User: The target is CoA-disulfide reductase from Eubacterium, possibly a single domain of it.

Target sequence: MRDNNGVEWISVNELKQIVNNGKINDYEVIDLREREEYKRRHIREAKNIPFDEFMKINDYSRVLTGRKTVIVYCVRGGSSIYAAYRLRDKGYSVKSLIGGMTEYDKYS

Starting nanobody, numbered sequentially like the target: QVQLQESGGGLVQAGGSLRLSCAASGSLASIPFMGWYRQAPGKQREFVAISLIDGTHYAGSVKGRFTISRDNAKNTVYLQMNSLEPEDTAVYYCNVLTLTGEYWGQGTQVTVSA

Predicted complex (target, then binder):
Amino acid sequence: MRDNNGVEWISVNELKQIVNNGKINDYEVIDLREREEYKRRHIREAKNIPFDEFMKINDYSRVLTGRKTVIVYCVRGGSSIYAAYRLRDKGYSVKSLIGGMTEYDKYS
Amino acid sequence: QVQLQESGGGLVQAGGSLRLSCAASGSLASIPFMGWYRQAPGKQREFVAISLIDGTHYAGSVKGRFTISRDNAKNTVYLQMNSLEPEDTAVYYCNVLTLTGEYWGQGTQVTVSA
């Protein structure tokens, strides 16, 4: 879902439906959290690119194919919305997970 | 259009401090994301710090020495740089990301002498 300021969002319910229906591989899922948080628990099929490493990337085609919608998430949704704006500025189709991993874990 | 005004750079001895500022003005549709990058000679531009809704983030090389802060009423971001080292020598750029795009300042030189 797209808001009025041009940012596209995905809810935890929507993302859980994608995962539960076996469709998560239709997306490139990026976990912006620290390595230890990712290793402890992460959303299925997510790749880990910690936020400080994400900010070092000059050419996202080195880590993204550009052929799938990107889903980005972090702990609470703050840094992932910034990452989504950056990726969108570079021409990617991208959604940010509302409430991050914190909200995602509430349904477990 | 967004205009950025950077200030506060200069020459300082190792161990010293500087405070950079960057004021954003113009056609701001929403509160912009504001942060700092730097580029040393012969290196790629690198992330330094950003102030986000859920907190501040820093590059590992500056964490504990640099502090980002923001005055939302003035759309101005600050970078307090303490315990400066020669390796911090670079052109520092203000970066603003808004709904209308990404904007960069002209850069301000910071030089840290031994």
């Amino acid at each position: 879902m797209r808001d009025n300021n041009g940012v596209e969002w995905i809810s935890v319910n929507e993302l859980k439906q994608i995962v539960n229906n076996g469709k998560i591989n239709d997306y490139e899922v990026i976990d912006l959290r620290e390595r230890e948080e990712y290793k402890r628990r992460h959303i299925r099929e997510a790749k880990n690119i910690p936020f400080d490493e994400f900010m070092k990337i000059n050419d996202y085609s080195r880590v993204l194919t550009g052929r799938k919608t990107v889903i980005v998430y972090c702990v609470r949704g703050g840094s992932s919305i910034y990452a989504a704006y950056r990726l969108r500025d570079k021409g990617y189709s991208v959604k940010s997970l509302i409430g991050g991993m914190t909200e995602y874990d509430k349904y477990s | 259009q967004v205009q950025l005004q950077e200030s506060g750079g200069g020459l300082v001895q190792a161990g010293g401090s500087l405070r950079l500022s960057c004021a954003a003005s113009g056609s701001l549709a929403s509160i912009p994301f504001m942060g700092w990058y730097r580029q040393a000679p012969g290196k790629q531009r690198e992330f330094v710090a950003i102030s986000l809704i859920d907190g501040t983030h820093y590059a590992g090389s500056v964490k504990g020495r640099f502090t980002i802060s923001r005055d939302n009423a003035k759309n101005t971001v600050y970078l307090q740089m303490n315990s400066l080292e020669p390796e911090d020598t670079a052109v520092y750029y203000c970066n603003v990301l808004t709904l209308t795009g990404e904007y960069w300042g002209q850069g301000t030189q910071v030089t840290v002498s031994a």

Expert: All structures and binding effects here are predictions, not measurements, and may be mistaken.

User: What happens with D54E and L99A in the nanobody?

Expert: Computed binding goes down, so the starting design remains the baseline. Binder D54, in CDR2, rests against target G78 and hydrogen-bonds to its backbone, while L99, in CDR3, lies against target N5 and Y85. The mutant cannot be placed reliably, so its contacts are unknown. Glutamate may overreach the hydrogen bond, and alanine may be too short to cover the tyrosine.

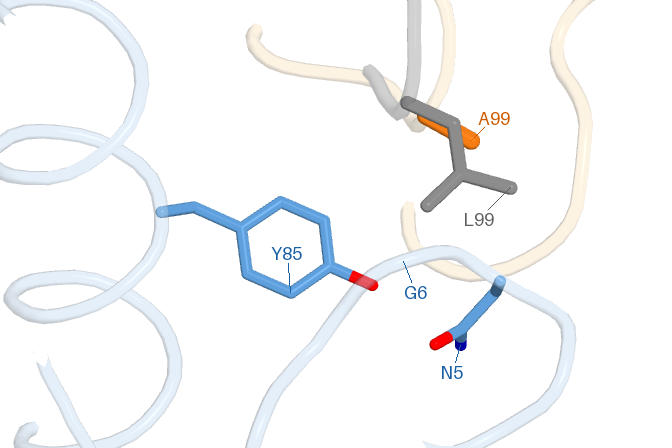
L99A overlaid on the baseline pose near target N5, G6 and Y85, with the old side chain gray, the new one orange and target residues blue. Each close-up shows one of several predicted models, with close polar atoms joined by dashes; the discussion ignores those that don't recur across predictions.

User: What about F33W with L97M?

Expert: This mutant is a better predicted binder and becomes the baseline. In CDR1, F33 touches I81, Y82 and Y85 on a target helix, and W33 keeps the tyrosines. In CDR3, L97 meets target Y82, Y85 and R86, and M97 keeps Y82 and R86. Binder L99 also loses target N5. These losses don't explain the gain. Perhaps the broader ring or the flexible methionine fits the aromatic surface more closely.

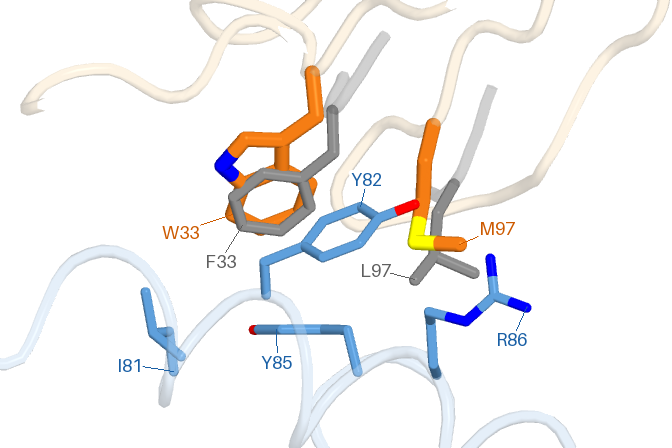
F33W and L97M beside target I81, Y82, Y85 and R86.

User: How do D54R and E102K fare?

Expert: They are expected to hurt badly, and neither is kept. In the baseline, D54 only grazes target R76, G78 and S79, and CDR3's E102 sits near the like-charged target D89. Lysine might seem a remedy for that repulsion, but no dependable binding mode emerges. The added positive charges may be repelled by target R76 and R86.

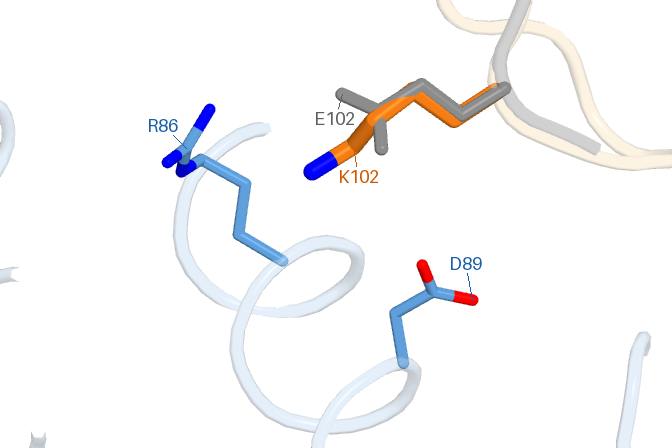
E102K overlaid on the baseline pose near target R86 and D89.

User: And W33F with T100R?

Expert: Computed binding goes down sharply, and the baseline stands. W33 lies against target Y82 and Y85, while CDR3's T100 just brushes target N4. The mutant's position on the target is uncertain. Phenylalanine makes contacts at 33 in the starting design, so the trouble may be the bulky, charged arginine, or the pairing of F33 with M97.

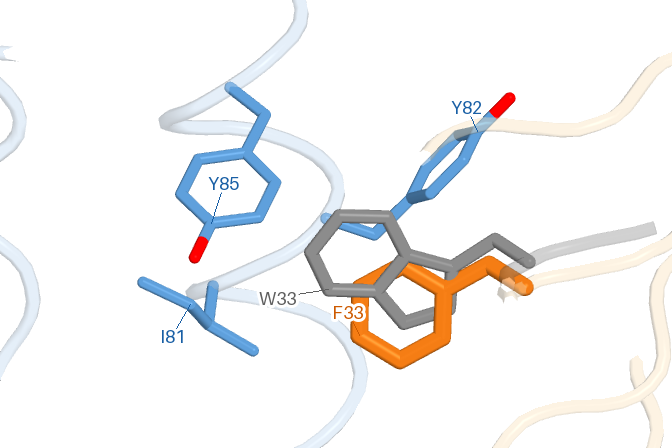
W33F with target I81, Y82 and Y85.

User: What do N95P and L99M do?

Expert: They make a far poorer predicted binder, which is set aside. Both sit in CDR3, where N95 lightly touches target Y82 and L99 leans on target Y85. There is no trustworthy complex to inspect. Proline removes a backbone hydrogen-bond donor and could distort the base of the loop, though the methionine may share the blame.

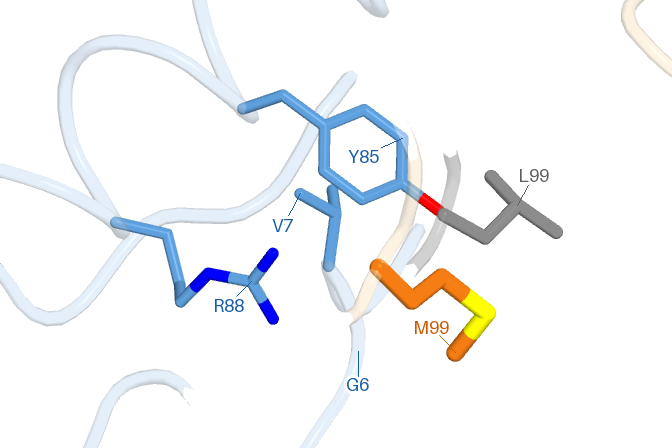
L99M among target G6, V7, Y85 and R88.

User: How about W33Y and E102Q?

Expert: Computed binding falls steeply, so both are dropped. Tyrosine keeps a ring where W33 meets target Y82 and Y85, and glutamine removes the charge near target D89, yet the mutant finds no clear placement. The smaller, hydroxyl-bearing ring may fit less well. E102's charge may also be useful, since it forms a salt bridge with target R86 in the starting design.

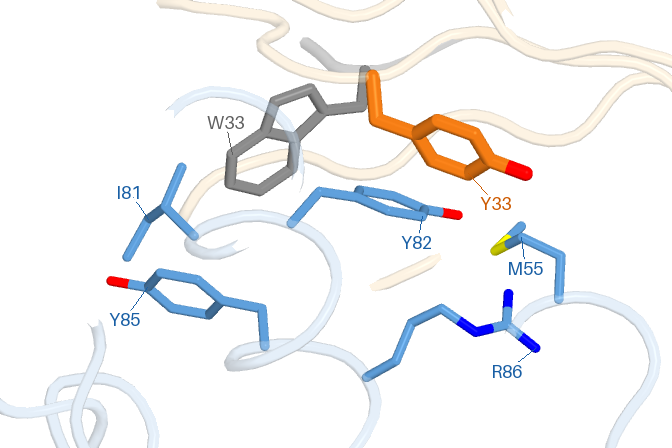
W33Y overlaid on the baseline pose near target M55, I81, Y82, Y85 and R86.

User: What comes of D54G with L99P?

Expert: The pair is expected to hurt greatly and is not adopted. Binder D54 skims target R76, G78 and S79, and L99 covers target Y85; the new contacts can't be read with confidence. Glycine loosens a backbone and proline restricts it, so either loop could lose its shape.

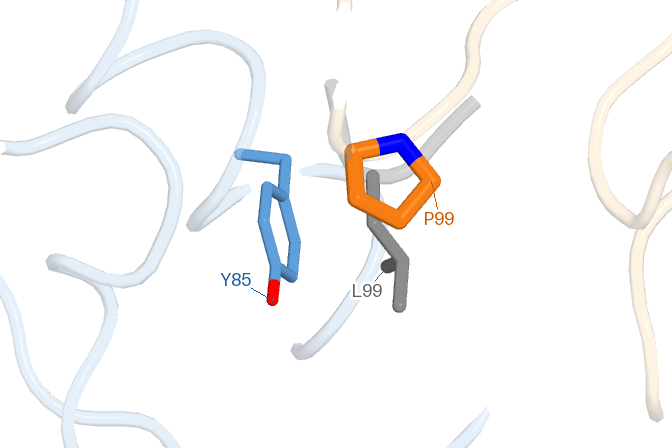
L99P overlaid on the baseline pose beside target Y85.

User: And D54G with T56A?

Expert: This is a much poorer predicted binder, leaving the baseline unchanged. The contacts explain little: D54 touches the target only faintly, its CDR2 neighbor T56 has no steady partner there, and the mutant has no settled pose. The original residues may help shape the CDR2 turn.

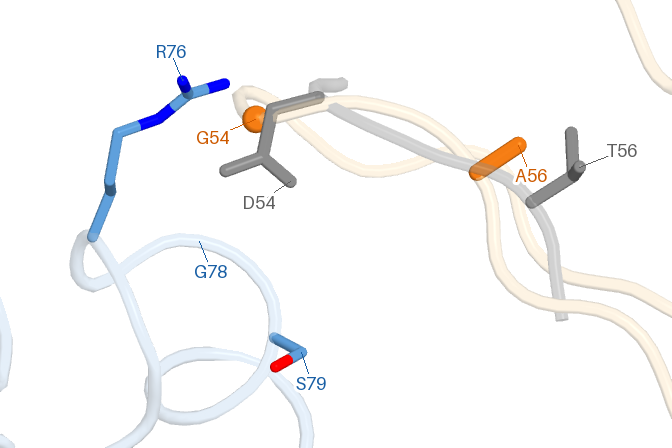
D54G and T56A near target R76, G78 and S79.

User: What is the effect of L52M and L99M?

Expert: Computed binding goes far down, and both leucines stay. CDR2's L52 nestles among target F51, S79 and Y82, while L99 rests on target Y85. Methionine is also hydrophobic, but the mutant doesn't dock convincingly. Leucine's branched, less flexible shape may matter at one or both sites.

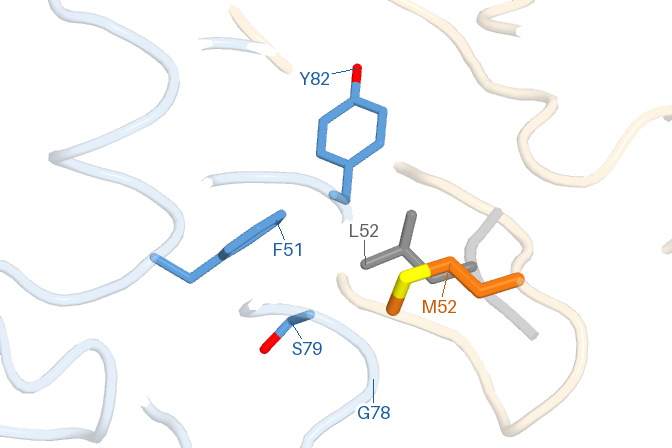
L52M with target F51, G78, S79 and Y82.

User: What if L52M comes with W33M?

Expert: That gives a far poorer predicted binder, so neither swap carries forward. Binder W33 and L52 both meet target Y82, with W33 also reaching Y85 and L52 reaching F51 and S79. Where the methionines would lie is unresolved. Flexible chains probably offer these target rings a less defined surface.

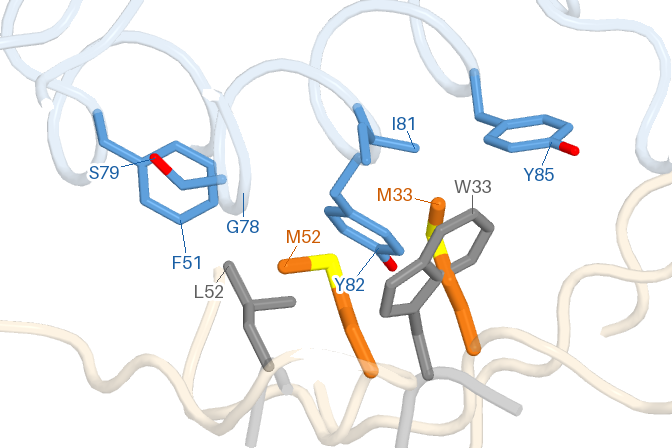
W33M and L52M near target F51, S79, Y82 and Y85.

User: How does I50V with Y58W do?

Expert: It is expected to hurt severely, and the baseline holds. In CDR2, I50 presses against target F51 and Y82, while Y58 hardly reaches target D52. With no reliable model of the complex, the cause is a guess: valine may leave a gap beside the rings, or tryptophan may crowd the interface edge.

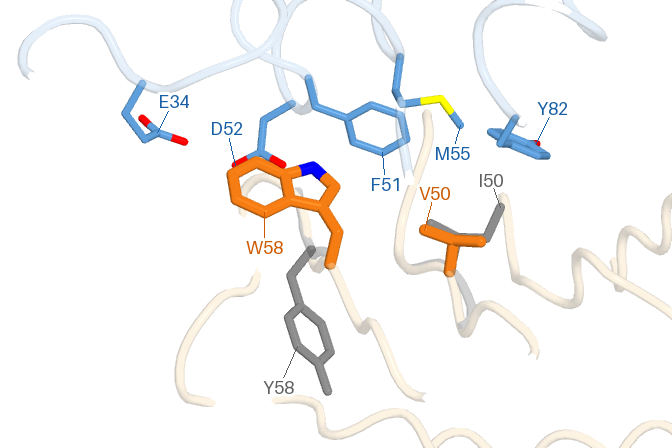
I50V and Y58W overlaid on the baseline pose near target F51, D52, M55 and Y82.

User: And I50W with L99V?

Expert: Computed binding drops a long way, and the mutant is discarded. Its placement is too doubtful to show what replaces I50's contact with target F51 and Y82, or L99's with target Y85. Tryptophan may be too large for the first site, and valine too short for the second.

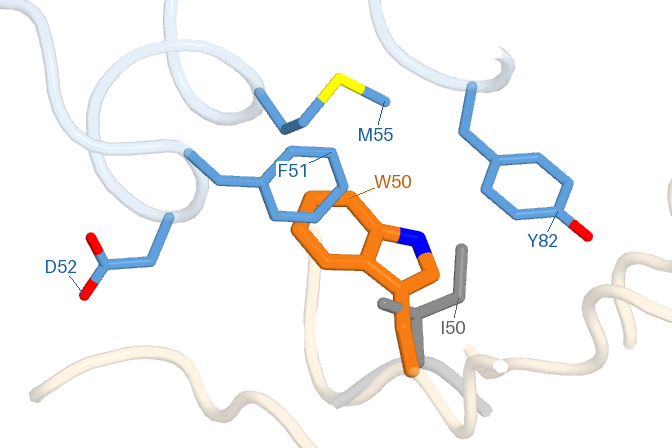
I50W beside target F51, D52, M55 and Y82.

User: What about L52F and Y58M?

Expert: The mutant is a much poorer predicted binder and is not kept. L52 fits against target F51, S79 and Y82, and Y58 grazes target D52, but no convincing arrangement emerges after the swaps. A rigid phenyl ring may fit awkwardly, or losing the tyrosine may unsettle CDR2.

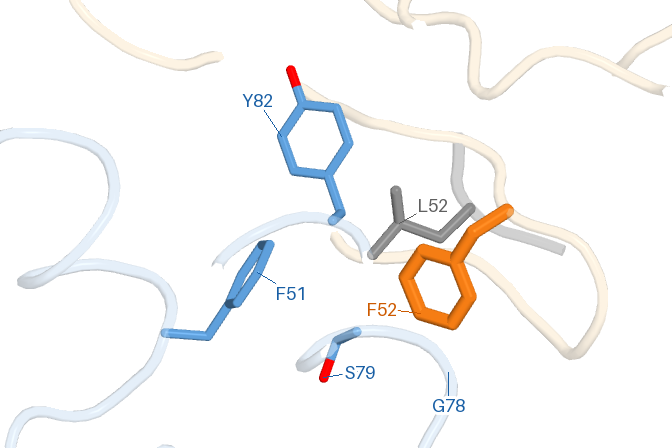
L52F among target F51, G78, S79 and Y82.

User: What happens with W33K and Y58D?

Expert: They are expected to hurt heavily, so the baseline stays. The mutant's contacts are uncertain, but lysine likely can't replace the flat face that W33 offers target Y82 and Y85. Aspartate at 58 could also be repelled by target D52, which the original tyrosine brushes.

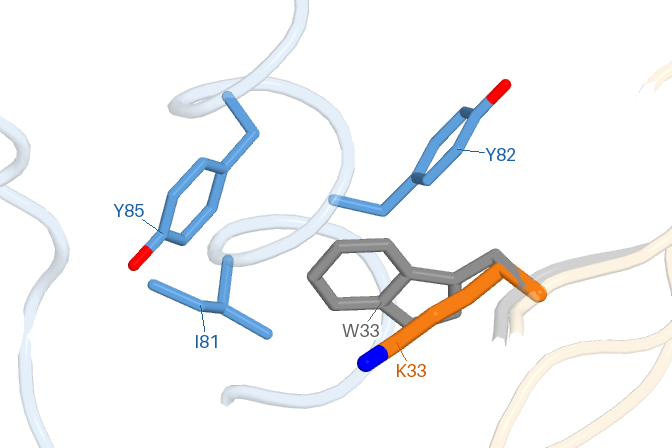
W33K overlaid on the baseline pose by target I81, Y82 and Y85.

User: How do L52D and Y58I turn out?

Expert: Computed binding goes down steeply, and both are rejected. No firm pose is predicted. Putting aspartate where L52 meets target F51 and Y82 would probably strip water from a charge without offering it a partner. Y58's faint contact with target D52 says little about isoleucine's role.

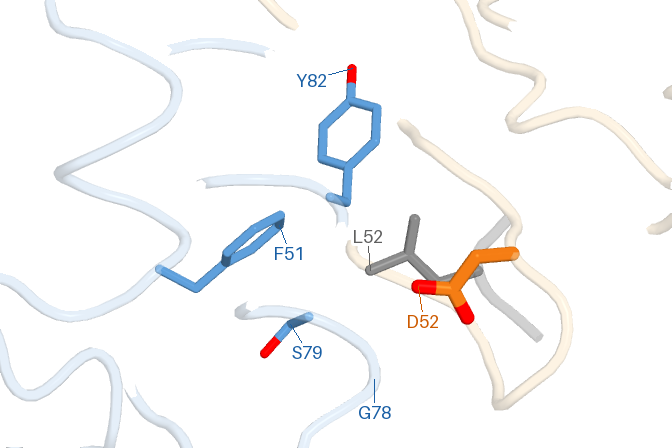
L52D overlaid on the baseline pose near target F51, G78, S79 and Y82.

User: And L52F with L99G?

Expert: This is a far poorer predicted binder, and the baseline is retained. The mutant can't be positioned with any certainty. Glycine has no side chain to take over L99's contact with target Y85, and phenylalanine may crowd L52's place by target F51, S79 and Y82.

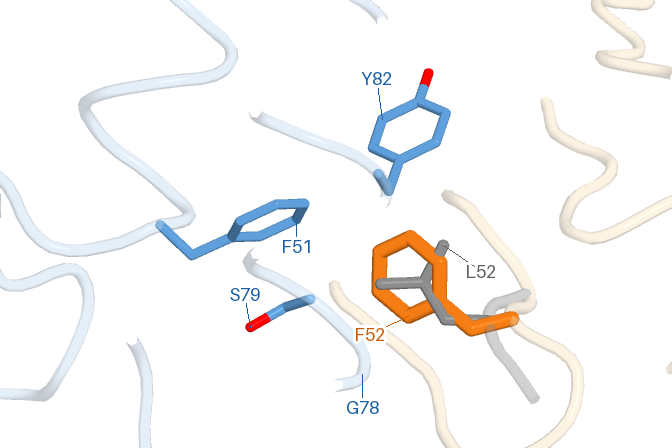
L52F overlaid on the baseline pose beside target F51, G78, S79 and Y82.

User: What do I53Y and H57R do?

Expert: Computed binding goes up, and both CDR2 swaps join W33 and M97 in the baseline. I53 has no steady target contact, whereas Y53 lightly touches target I81. R57 keeps histidine's packing against target F51 and adds a hydrogen bond to target S79. Binder M97 also picks up target Y85. Arginine's long chain plausibly lets it lie along a ring while reaching a polar partner, but its share can't be separated from the tyrosine's.

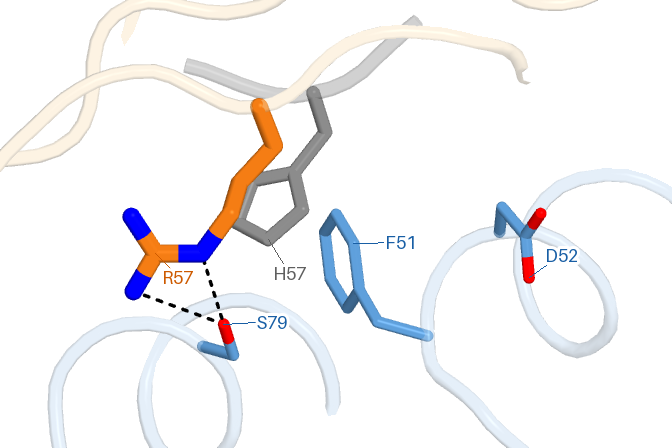
H57R with target F51, D52 and S79.

User: How about P32V with I50L?

Expert: They are expected to help, and this mutant becomes the baseline. In CDR1, P32 makes no lasting contact, but V32 reaches target Y85. L50 meets target F51 and Y82, as isoleucine does. Elsewhere, binder W33 gains target R86, and Y53 hydrogen-bonds to the backbone of target R76. Binder L52 shifts from target S79 and Y82 to G78, and M97 lets go of target Y82. The gain may therefore reflect a resettling of the interface as well as valine's new contact.

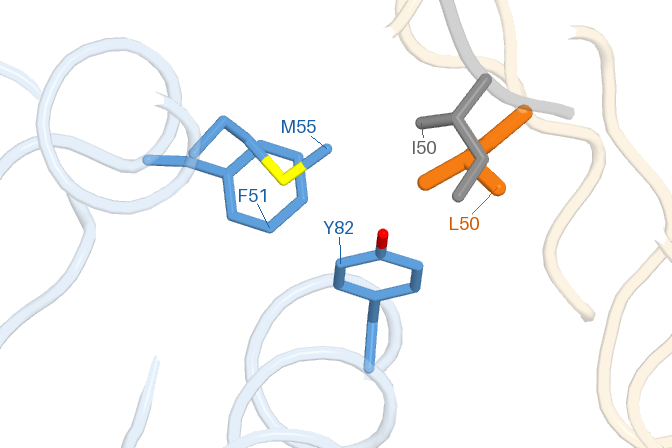
I50L beside target F51, M55 and Y82.

User: What comes of L52F with T100I?

Expert: Computed binding goes down sharply, so neither is carried forward. L52 touches target G78, and F52 extends to S79 and Y82 as well. T100 skims target N5, while I100 has no steady contact. Meanwhile, binder V32 loses target Y85, and target R86 loses both its packing with W33 and its hydrogen bond to framework Y37. The larger ring may win local contact by displacing the rest of the binder, although T100I could contribute.

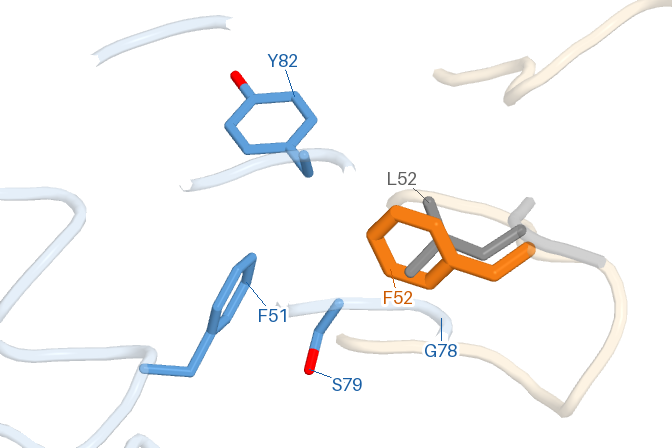
L52F near target F51, G78, S79 and Y82.

User: Which design is best overall?

Expert: The one carrying P32V, F33W, I50L, I53Y, H57R and L97M. It is a far better predicted binder than the start, with moderate confidence in its modelled interface.

Final sequence: QVQLQESGGGLVQAGGSLRLSCAASGSLASIVWMGWYRQAPGKQREFVALSLYDGTRYAGSVKGRFTISRDNAKNTVYLQMNSLEPEDTAVYYCNVMTLTGEYWGQGTQVTVSA

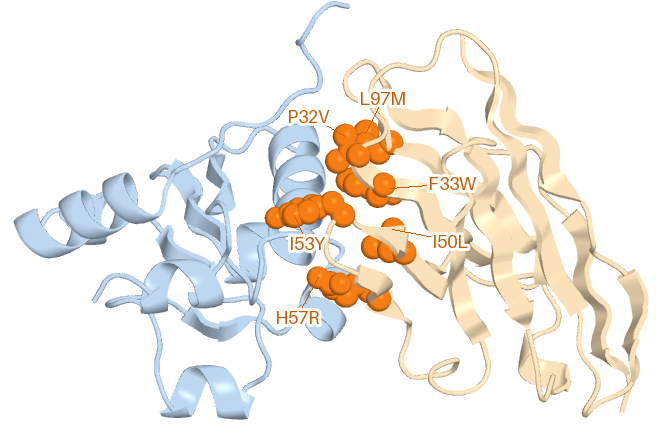
The whole final complex, with the target pale blue, the binder pale orange and side chains that differ from the start as orange spheres.

User: What does this target want from a binder?

Expert: The predictions favor well-fitted hydrophobic cover for its helices. Binder W33 spans target Y82, Y85 and R86, while V32 and M97 flank target Y85. A medium aliphatic chain at 50 meets target F51 and Y82, and framework F47 covers target M55.

Around this patch, they favor side chains able to make polar links. Binder Y53 and D54 hydrogen-bond to the target backbone at R76 and G78 respectively, R57 to target S79, and Y37 to target Y82 and R86. Acidic E102 pairs with target R86 despite nearby D89, and the backbone of T98 bonds to target N5.

They also favor keeping leucine at binder positions 52 and 99, and avoiding charge at 33 or 52, large rings at 50 or 52, positive charges at 54 and 102, and new glycines or prolines in the loops. Every swap comes paired with another, so these preferences for single positions remain inferences.